Researcher: An isoleucine at the end of a helix sits among the nanobody's aromatic rings at this site on Replication-relaxation, a protein from Bacillales.

The target sequence is: MNINMKDKKREEAILLSLRRCDYLTREQLQKMHNLGQTRNAQRILYSMSEYVSSFTDEKKKIYYLNAEGRERVQAEKVRKKTAMVTHYLMRNDLFIIKGRPSTWENEVKIELPGTKTSIIADAAYTFNKIHCFVEVDYKQSMRKNAAKIKKYQQLSTINPQFNLIWVTTTHYRKNKIESLCAELNYKAYLWEDLK

The starting nanobody is: EVQLVESGGGVVQPGGSLRLSCAASGFTISSYYMYWYRQAAGIERELIASIFSDGRTYYVDSVKGRFTISRDNSENTMYLQMNSLRAEDTGLYYCASLDPDTFRVSDEDFYWGQGTLVTVSS

Here is the predicted structure of the unmutated complex.
């Protein structure tokens, strides 16, 4: 009988997922872990309330590490509840659908060598030795997106062997981003297609 | 140990030509990305030319058609042929290299030479 060991391993895995992902919905946690159906997933997550807190946003329950949870898994980042929660959820849906790459890192700084120019990618991972940089567009100005894409164009003159991946919310925004990325190796996703 | 040593800088009149060399040791240049950067006094260093491991090249618009980056794999040396030089081309020219397999998007991933001075004046 090893049910306590399975529960402890699953609990640790959930806490580590929350450390990596900042915020996750129940549905995202179900995709990432063996939580069964909705009622069982809710029961498991409620049982972890010593380490995991939640709030409701747009009729979805969103989970994150509380102070005890952060101490338990040595997480140093503290995130405020903000409009940025949706931004993180979009990033995390891409992480899940890409199969949770072990090389995935969030908020990756890219310094363009020999200059003072830098990019902070929302995430990055490696696939077959090719760098994949992830950008999430949730209600950002298209001018800000264009400026960031111009920096990736500058990066491509140094290392052309990367993919730029965008996640956005509407066909209009996707089309604008694709037009701006025309000279790059890119893929743009609608968030609704990643759920 | 990786080293890059530039040579060939000097004083030249507008419209003149120079060829810069970058001798590499500690790695094989054909498998690395190689670059020329330049820095004029008081401004940020800028990338001016790249040559990638598959032979593709990049040039900044201000030098396109005038400068040619190339390499000789048998001598493990990269070159920059600079033609039709202008006063605005004056500056310190650096060679640099990157192992594409270790790229982590940081200045620390580059190997840099010491620079060679090019002065274009009448």
């Amino acid at each position: 009988m090893n049910i306590n060991m399975k529960d402890k391993k699953r609990e640790e895995a959930i806490l580590l997922s929350l450390r990596r992902c900042d915020y996750l919905t129940r549905e995202q946690l179900q995709k990432m872990h063996n939580l069964g159906q909705t009622r069982n997933a809710q029961r498991i997550l409620y049982s972890m309330s010593e380490y995991v807190s939640s709030f409701t946003d747009e009729k979805k329950k969103i989970y994150y590490l509380n102070a005890e949870g952060r101490e338990r898994v040595q997480a140093e980042k503290v995130r405020k509840k903000t409009a940025m929660v949706t931004h993180y959820l979009m990033r995390n849906d891409l992480f899940i659908i890409k199969g949770r790459p072990s090389t995935w890192e969030n908020e990756v700084k890219i310094e363009l060598p020999g200059t003072k120019t830098s990019i902070i990618a929302d995430a990055a991972y490696t696939f077959n030795k090719i760098h994949c940089f992830v950008e999430v567009d949730y209600k950002q100005s298209m001018r800000k997106n264009a400026a960031k894409i111009k920096k990736y164009q500058q990066l491509s003159t140094i290392n052309p062997q990367f993919n730029l991946i965008w996640v956005t919310t509407t066909h209009y925004r996707k089309n604008k981003i694709e037009s701006l990325c025309a000279e790059l190796n890119y893929k743009a996703y609608l968030w609704e297609d990643l759920k | 140990e990786v080293q890059l040593v530039e040579s060939g800088g000097g004083v030249v009149q507008p419209g003149g030509s120079l060829r810069l060399s970058c001798a590499a040791s500690g790695f094989t240049i054909s498998s690395y990305y190689m670059y020329w950067y330049r820095q004029a006094a008081g401004i940020e260093r800028e990338l001016i030319a790249s040559i990638f491991s598959d032979g593709r090249t990049y040039y900044v618009d201000s030098v396109k058609g005038r400068f040619t980056i190339s390499r000789d794999n048998s001598e493990n040396t990269m070159y920059l042929q600079m033609n039709s030089l202008r006063a605005e081309d004056t500056g310190l020219y650096y060679c640099a290299s990157l192992d594409p397999d270790t790229f982590r998007v940081s200045d620390e991933d580059f190997y840099w030479g010491q620079g060679t001075l090019v002065t274009v004046s009448s």

Numbering is sequential along each chain, with no antibody scheme. How is each mutant judged?

Modeller: Against the parent, the best design so far. Every structure and every mutation's effect is computed, not measured. Mutations are always in the binder.

Researcher: What does Phe103Leu in CDR3 do?

Modeller: Predicted binding is reduced. Phe103 rests against target His131 and hydrogen-bonds to it through the backbone. The smaller leucine may fit less well in this design, but the mutant cannot be placed reliably.

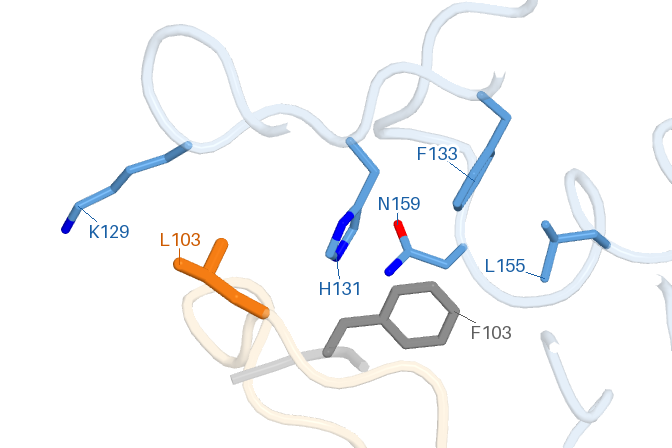
Phe103Leu near target His131 and Phe133, with the old side chain gray, the new one orange and target residues blue. Each close-up shows one of several predicted models, with close polar atoms joined by dashes; the text follows the consensus of the predictions, so the two can differ.

Researcher: And Val105Lys, in the same loop?

Modeller: It is predicted to bind more weakly. Val105 pairs backbone to backbone with Glu111 on a target strand. Valine favors extended backbones, so lysine may support that pairing less well, though its placement is uncertain.

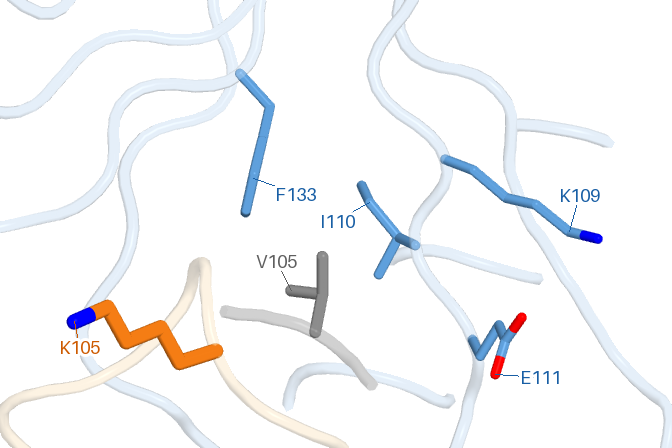
Val105Lys laid onto the parent's pose, near target Lys109, Ile110 and Glu111.

Researcher: What about Tyr33His in CDR1, with Val105Ala, Ser106Asn and Asp109Thr in CDR3?

Modeller: The modelled interface improves, and this becomes the parent. Tyr33 lay against target Asn159 and Pro160 and hydrogen-bonded to Gln161; the smaller histidine bonds to Asn159 and touches Gln161. Binder Ser53, Arg56 and Pro100 gain contacts with that loop. However, Ala105 loses the strand pairing, and binder Tyr37 loses target Pro113 and Gly114. Positions 106 and 109 make little or no contact. No single mutation can take the credit.

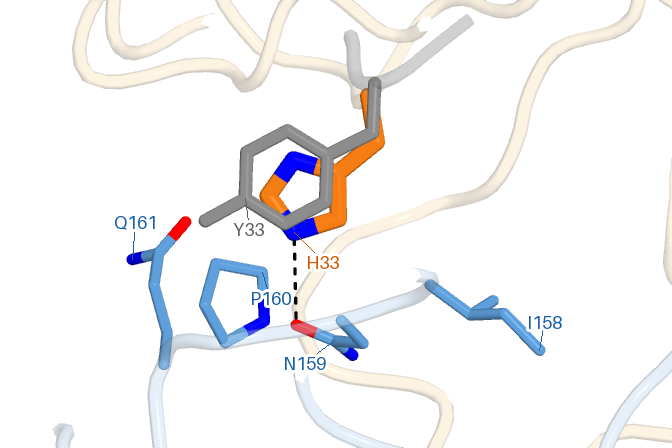
Tyr33His beside target Asn159, Pro160 and Gln161.

Researcher: How does Arg56Ile in CDR2 fare?

Modeller: The modelled interaction gets much weaker. Arginine's long side chain lies against target Pro160, which a short, branched isoleucine may not reach. No dependable pose emerges to check that.

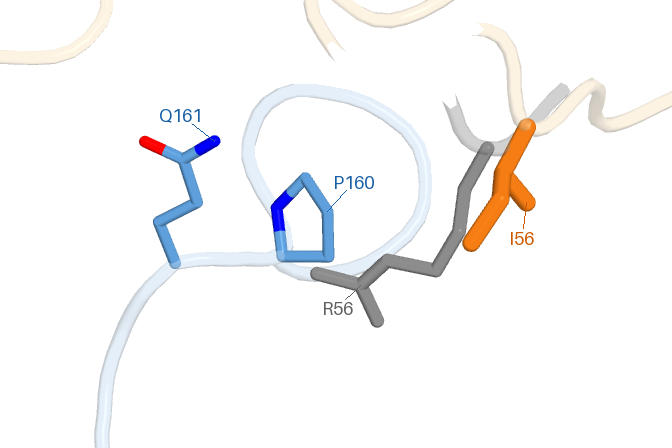
Arg56Ile near target Pro160 and Gln161.

Researcher: Suppose His33Tyr comes with Tyr58His in CDR2, and Asp101Phe and Phe110Leu in CDR3?

Modeller: The modelled interface deteriorates, and the pose shifts. Tyr33 lacks histidine's hydrogen bond to target Asn159, and Leu110 keeps target Pro113 but loses Ile158. His58 still meets target Thr157, while Phe101 finds no steady partner. Binder Tyr37 regains contacts, but those gained by Ser53, Arg56 and Pro100 disappear.

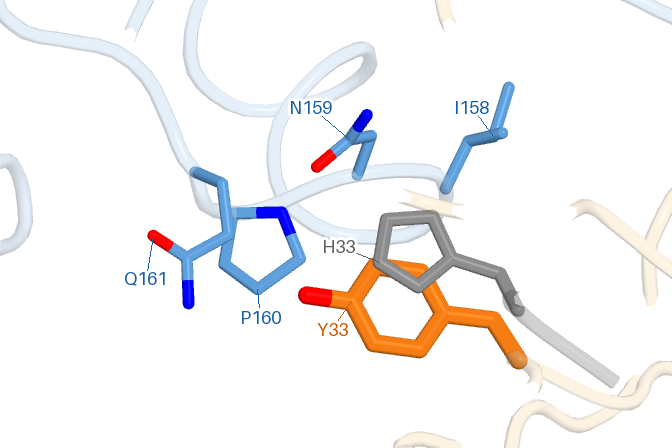
His33Tyr beside target Ile158, Asn159 and Pro160.

Researcher: And His33Tyr, Tyr58His and Asp101Phe with Asn106Ser instead?

Modeller: Predicted binding is greatly reduced. Position 33 moves its hydrogen bond from target Asn159 to Gln161, and binder Ser53 and Arg56 again lose their contacts. Yet Phe101 now rests on target Lys129 and Gln161, and positions 58 and 106 keep their partners, so the contacts do not explain the size of the drop.

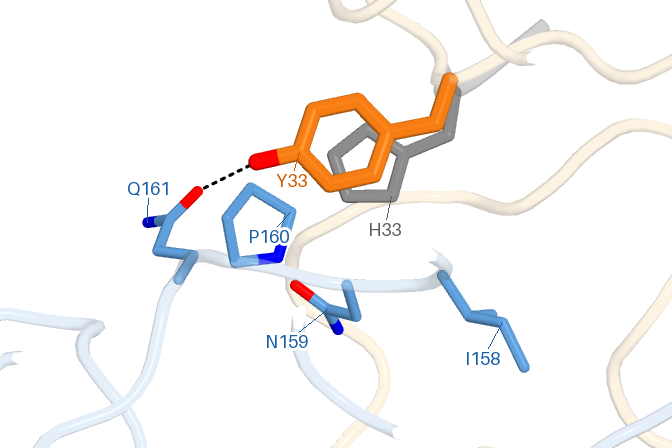
His33Tyr with target Asn159, Pro160 and Gln161.

Researcher: What comes of Tyr35Phe in CDR1, together with Tyr58His, Pro100Gly and Phe103Leu?

Modeller: This mutant is predicted to bind far more weakly, with no trustworthy pose. Phenylalanine lacks the hydroxyl with which Tyr35 can bond to the backbone of target Ile158. Glycine may loosen CDR3, where Pro100 bonds to target Asn159 and Phe103 nestles among target His131, Phe133 and Leu155. The individual effects cannot be separated.

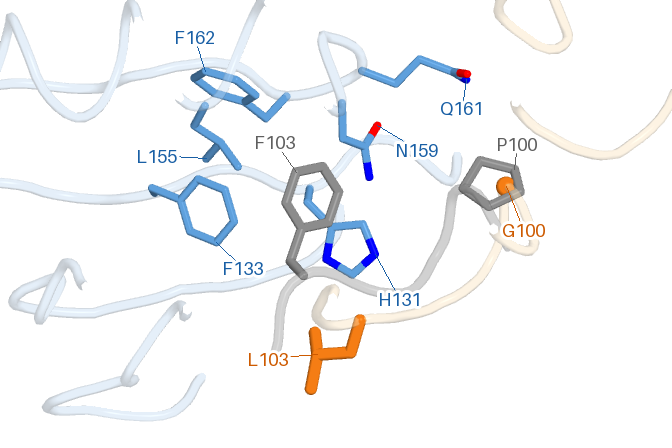
Phe103Leu and Pro100Gly laid onto the parent's pose, near target His131, Phe133 and Asn159.

Researcher: What does Ala105Val do alone?

Modeller: Predicted binding is improved, and valine is carried forward. Alanine only grazed target Glu111; valine restores the backbone pairing and touches target Pro113, plausibly because its branched side chain suits a strand. Binder Tyr37 and Ser50 gain hydrogen bonds to the target backbone, although Ser53 loses its bond to target Gln161 and Phe103 leaves target Leu155.

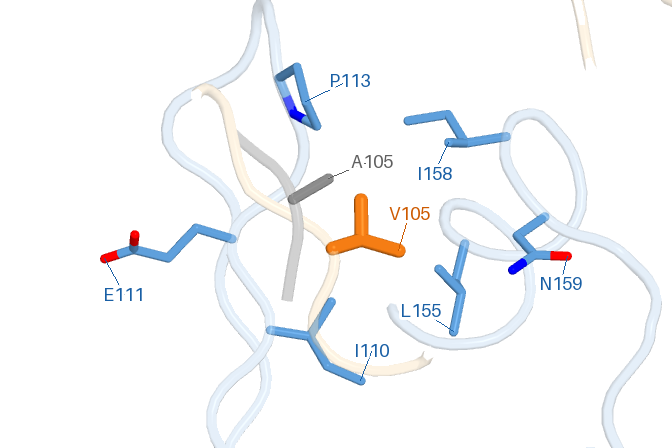
Ala105Val beside target Glu111 and Pro113.

Researcher: How about Phe52Leu and Tyr58Val in CDR2, with Val105Ala and Phe110Tyr?

Modeller: The modelled interface deteriorates sharply, leaving the pose unresolved. In the parent, the rings at 52, 58 and 110 together cover target Thr157, Ile158, Pro160 and Pro113. Removing two rings and adding a hydroxyl to the third may spoil that cover, while alanine undoes the previous gain.

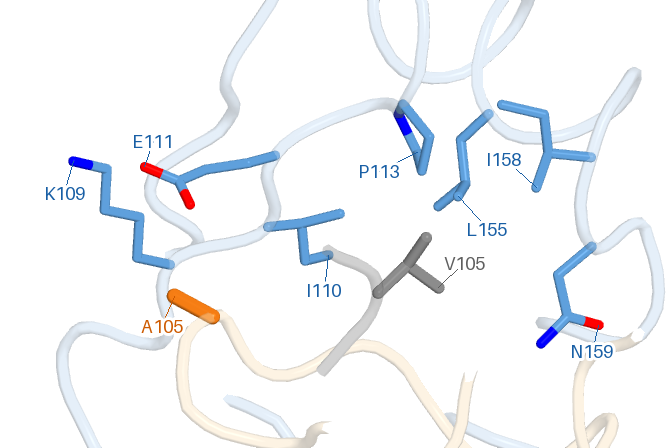
Val105Ala laid onto the parent's pose, near target Glu111 and Pro113.

Researcher: And His33Tyr, Ser53Thr, Asn106Ser and Thr109Ser together?

Modeller: Predicted binding is essentially unchanged, so the parent stays. Tyr33 keeps the packing against target Asn159 and Pro160 without histidine's hydrogen bonds, and the other three positions scarcely reach the target. New contacts from framework Glu44 and Arg45 to the target stretch from Gly114 to Lys116 may compensate.

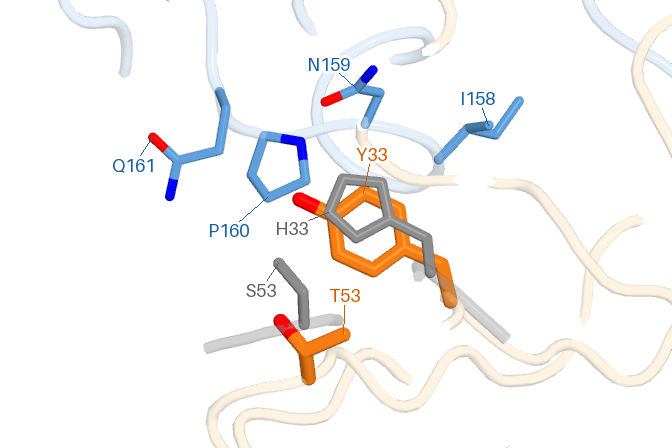
His33Tyr and Ser53Thr near target Asn159, Pro160 and Gln161.

Researcher: What happens with His33Phe, Ser50Gln, Tyr58His and Arg104Trp, spread over all three CDRs?

Modeller: The modelled interaction gets far weaker, and no reliable arrangement appears. Tryptophan cannot keep Arg104's salt bridge with target Glu105, nor phenylalanine His33's hydrogen bonds. Glutamine may also be too long where Ser50 bonds to the backbone of target Thr157. Any of these could contribute.

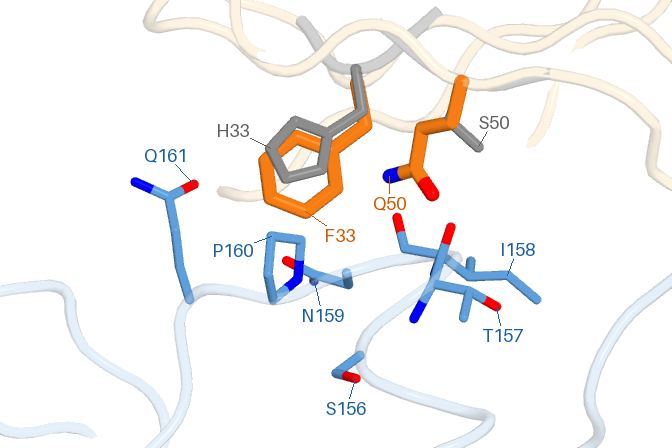
His33Phe and Ser50Gln laid onto the parent's pose, near target Thr157 and Asn159.

Researcher: What about Asn106Ser by itself?

Modeller: The modelled interaction stays about the same, and the mutation is not kept. Asparagine skims target Glu111 and Pro113, while serine settles against Glu111. Either polar side chain seems acceptable at this edge.

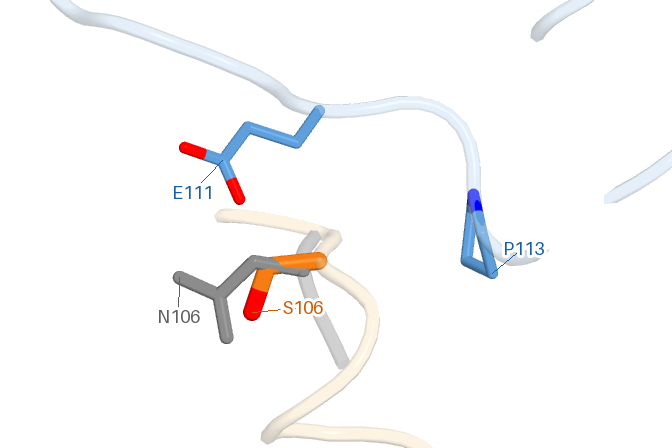
Asn106Ser beside target Glu111 and Pro113.

Researcher: And Tyr35Arg with Leu98Val, Asp107Asn and Phe110Leu in CDR3?

Modeller: Predicted binding is severely reduced. In the parent, Tyr35 and Phe110 meet target Ile158, Leu98 meets target Asn159, and Asp107 meets target Pro113. A charge beside the isoleucine, with smaller hydrophobic neighbors, probably fits poorly, but the mutant's pose is too uncertain to tell.

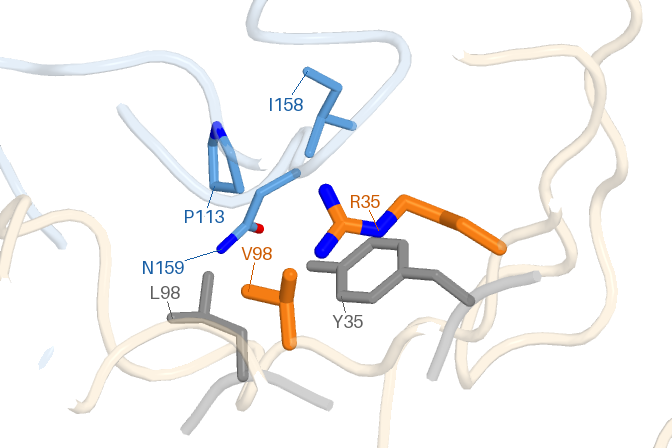
Tyr35Arg and Leu98Val near target Pro113, Ile158 and Asn159.

Researcher: How does Leu98Thr compare with the parent?

Modeller: It is predicted to bind more weakly. Leucine reaches target Asn159, whereas the shorter, polar threonine makes no lasting contact, and binder His33 loses target Pro160. Leucine's bulk may help seat this target loop.

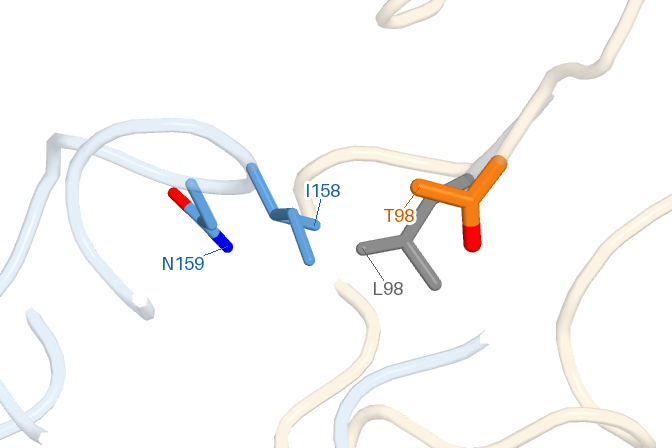
Leu98Thr beside target Ile158 and Asn159.

Researcher: What does Asp101Tyr do?

Modeller: Predicted binding holds roughly level, so aspartate stays. It only brushes target Lys129 and His131, while tyrosine lies along Lys129 and makes a backbone hydrogen bond to His131. Binder Pro100 loses its own bond to that histidine, so the changes may cancel.

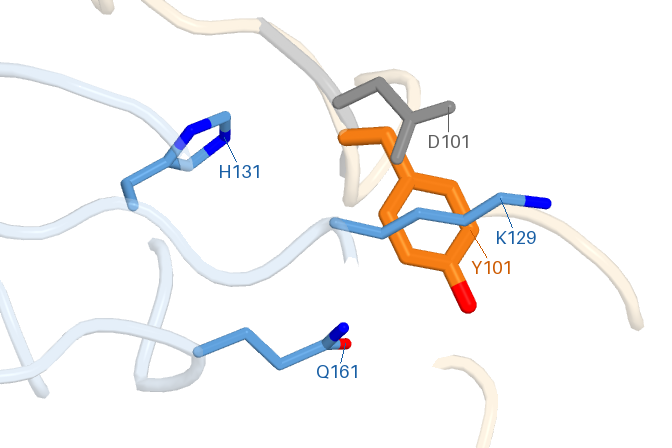
Asp101Tyr near target Lys129 and His131.

Researcher: And Leu98Lys?

Modeller: The modelled interface deteriorates greatly. Lysine hardly engages target Asn159, and binder Arg104 and Asp107 lose their packing against target Val108 and Pro113, respectively. As with threonine, hydrophobic filling seems to be missing, and a partly buried charge may add to the cost.

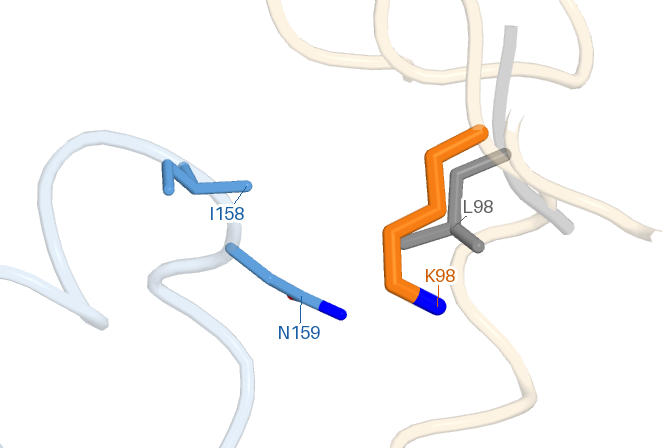
Leu98Lys beside target Ile158 and Asn159.

Researcher: What about Tyr58Phe?

Modeller: Predicted binding is about unchanged, and tyrosine remains. Both rings lie against target Thr157, suggesting that the hydroxyl adds little.

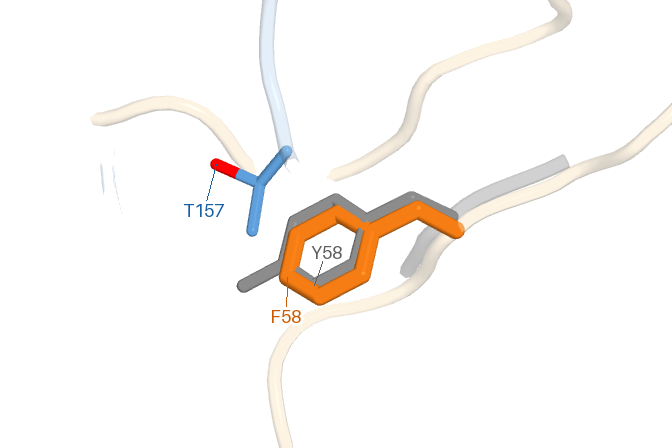
Tyr58Phe beside target Thr157.

Researcher: And Phe103Leu on the current parent?

Modeller: It is predicted to bind far more tightly and becomes the parent. Leucine keeps phenylalanine's contacts with target Val108, His131 and Phe133 but drops Ala124, and binder Pro100 loses its bond to target His131. Those contacts do not explain the gain. The same mutation hurt the starting design, so its effect appears to depend on the differences at 33, 106 and 109, perhaps through how CDR3 sits.

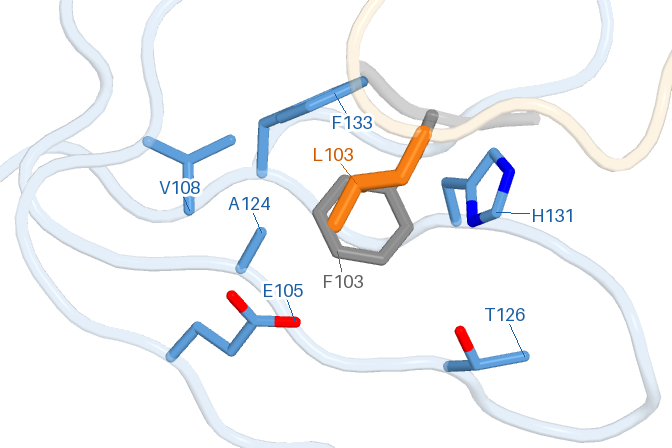
Phe103Leu among target Val108, Ala124, His131 and Phe133.

Researcher: Which design is best overall?

Modeller: That one, carrying Tyr33His, Phe103Leu, Ser106Asn and Asp109Thr. Its interface is confidently modelled, and predicted binding is greatly improved over the start.

Its sequence is: EVQLVESGGGVVQPGGSLRLSCAASGFTISSYHMYWYRQAAGIERELIASIFSDGRTYYVDSVKGRFTISRDNSENTMYLQMNSLRAEDTGLYYCASLDPDTLRVNDETFYWGQGTLVTVSS

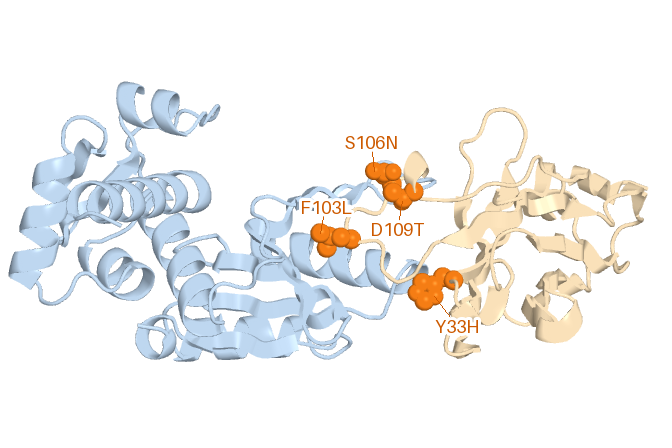
The final complex, with the target pale blue, the binder pale orange and side chains that differ from the start as orange spheres.

Researcher: What does this target want from a binder?

Modeller: Around target Thr157, Ile158 and Pro113, the predictions favor aromatic cover from binder Tyr35, Phe52, Phe110 and either tyrosine or phenylalanine at 58, though that evidence comes mostly from combined mutations. Beside target Asn159 and Pro160, they favor hydrophobic Leu98, long Arg56 and histidine at 33, where tyrosine is tolerated in one combination.

Along the target's strands, they favor binder Val105 for backbone pairing, Arg104 for the salt bridge, and a hydrophobic residue at 103, with leucine preferred only in the final background. Positions 101 and 106 allow some variation. The predictions argue against polar or charged residues at 98, lysine or alanine at 105, isoleucine at 56, and replacing several interface rings at once.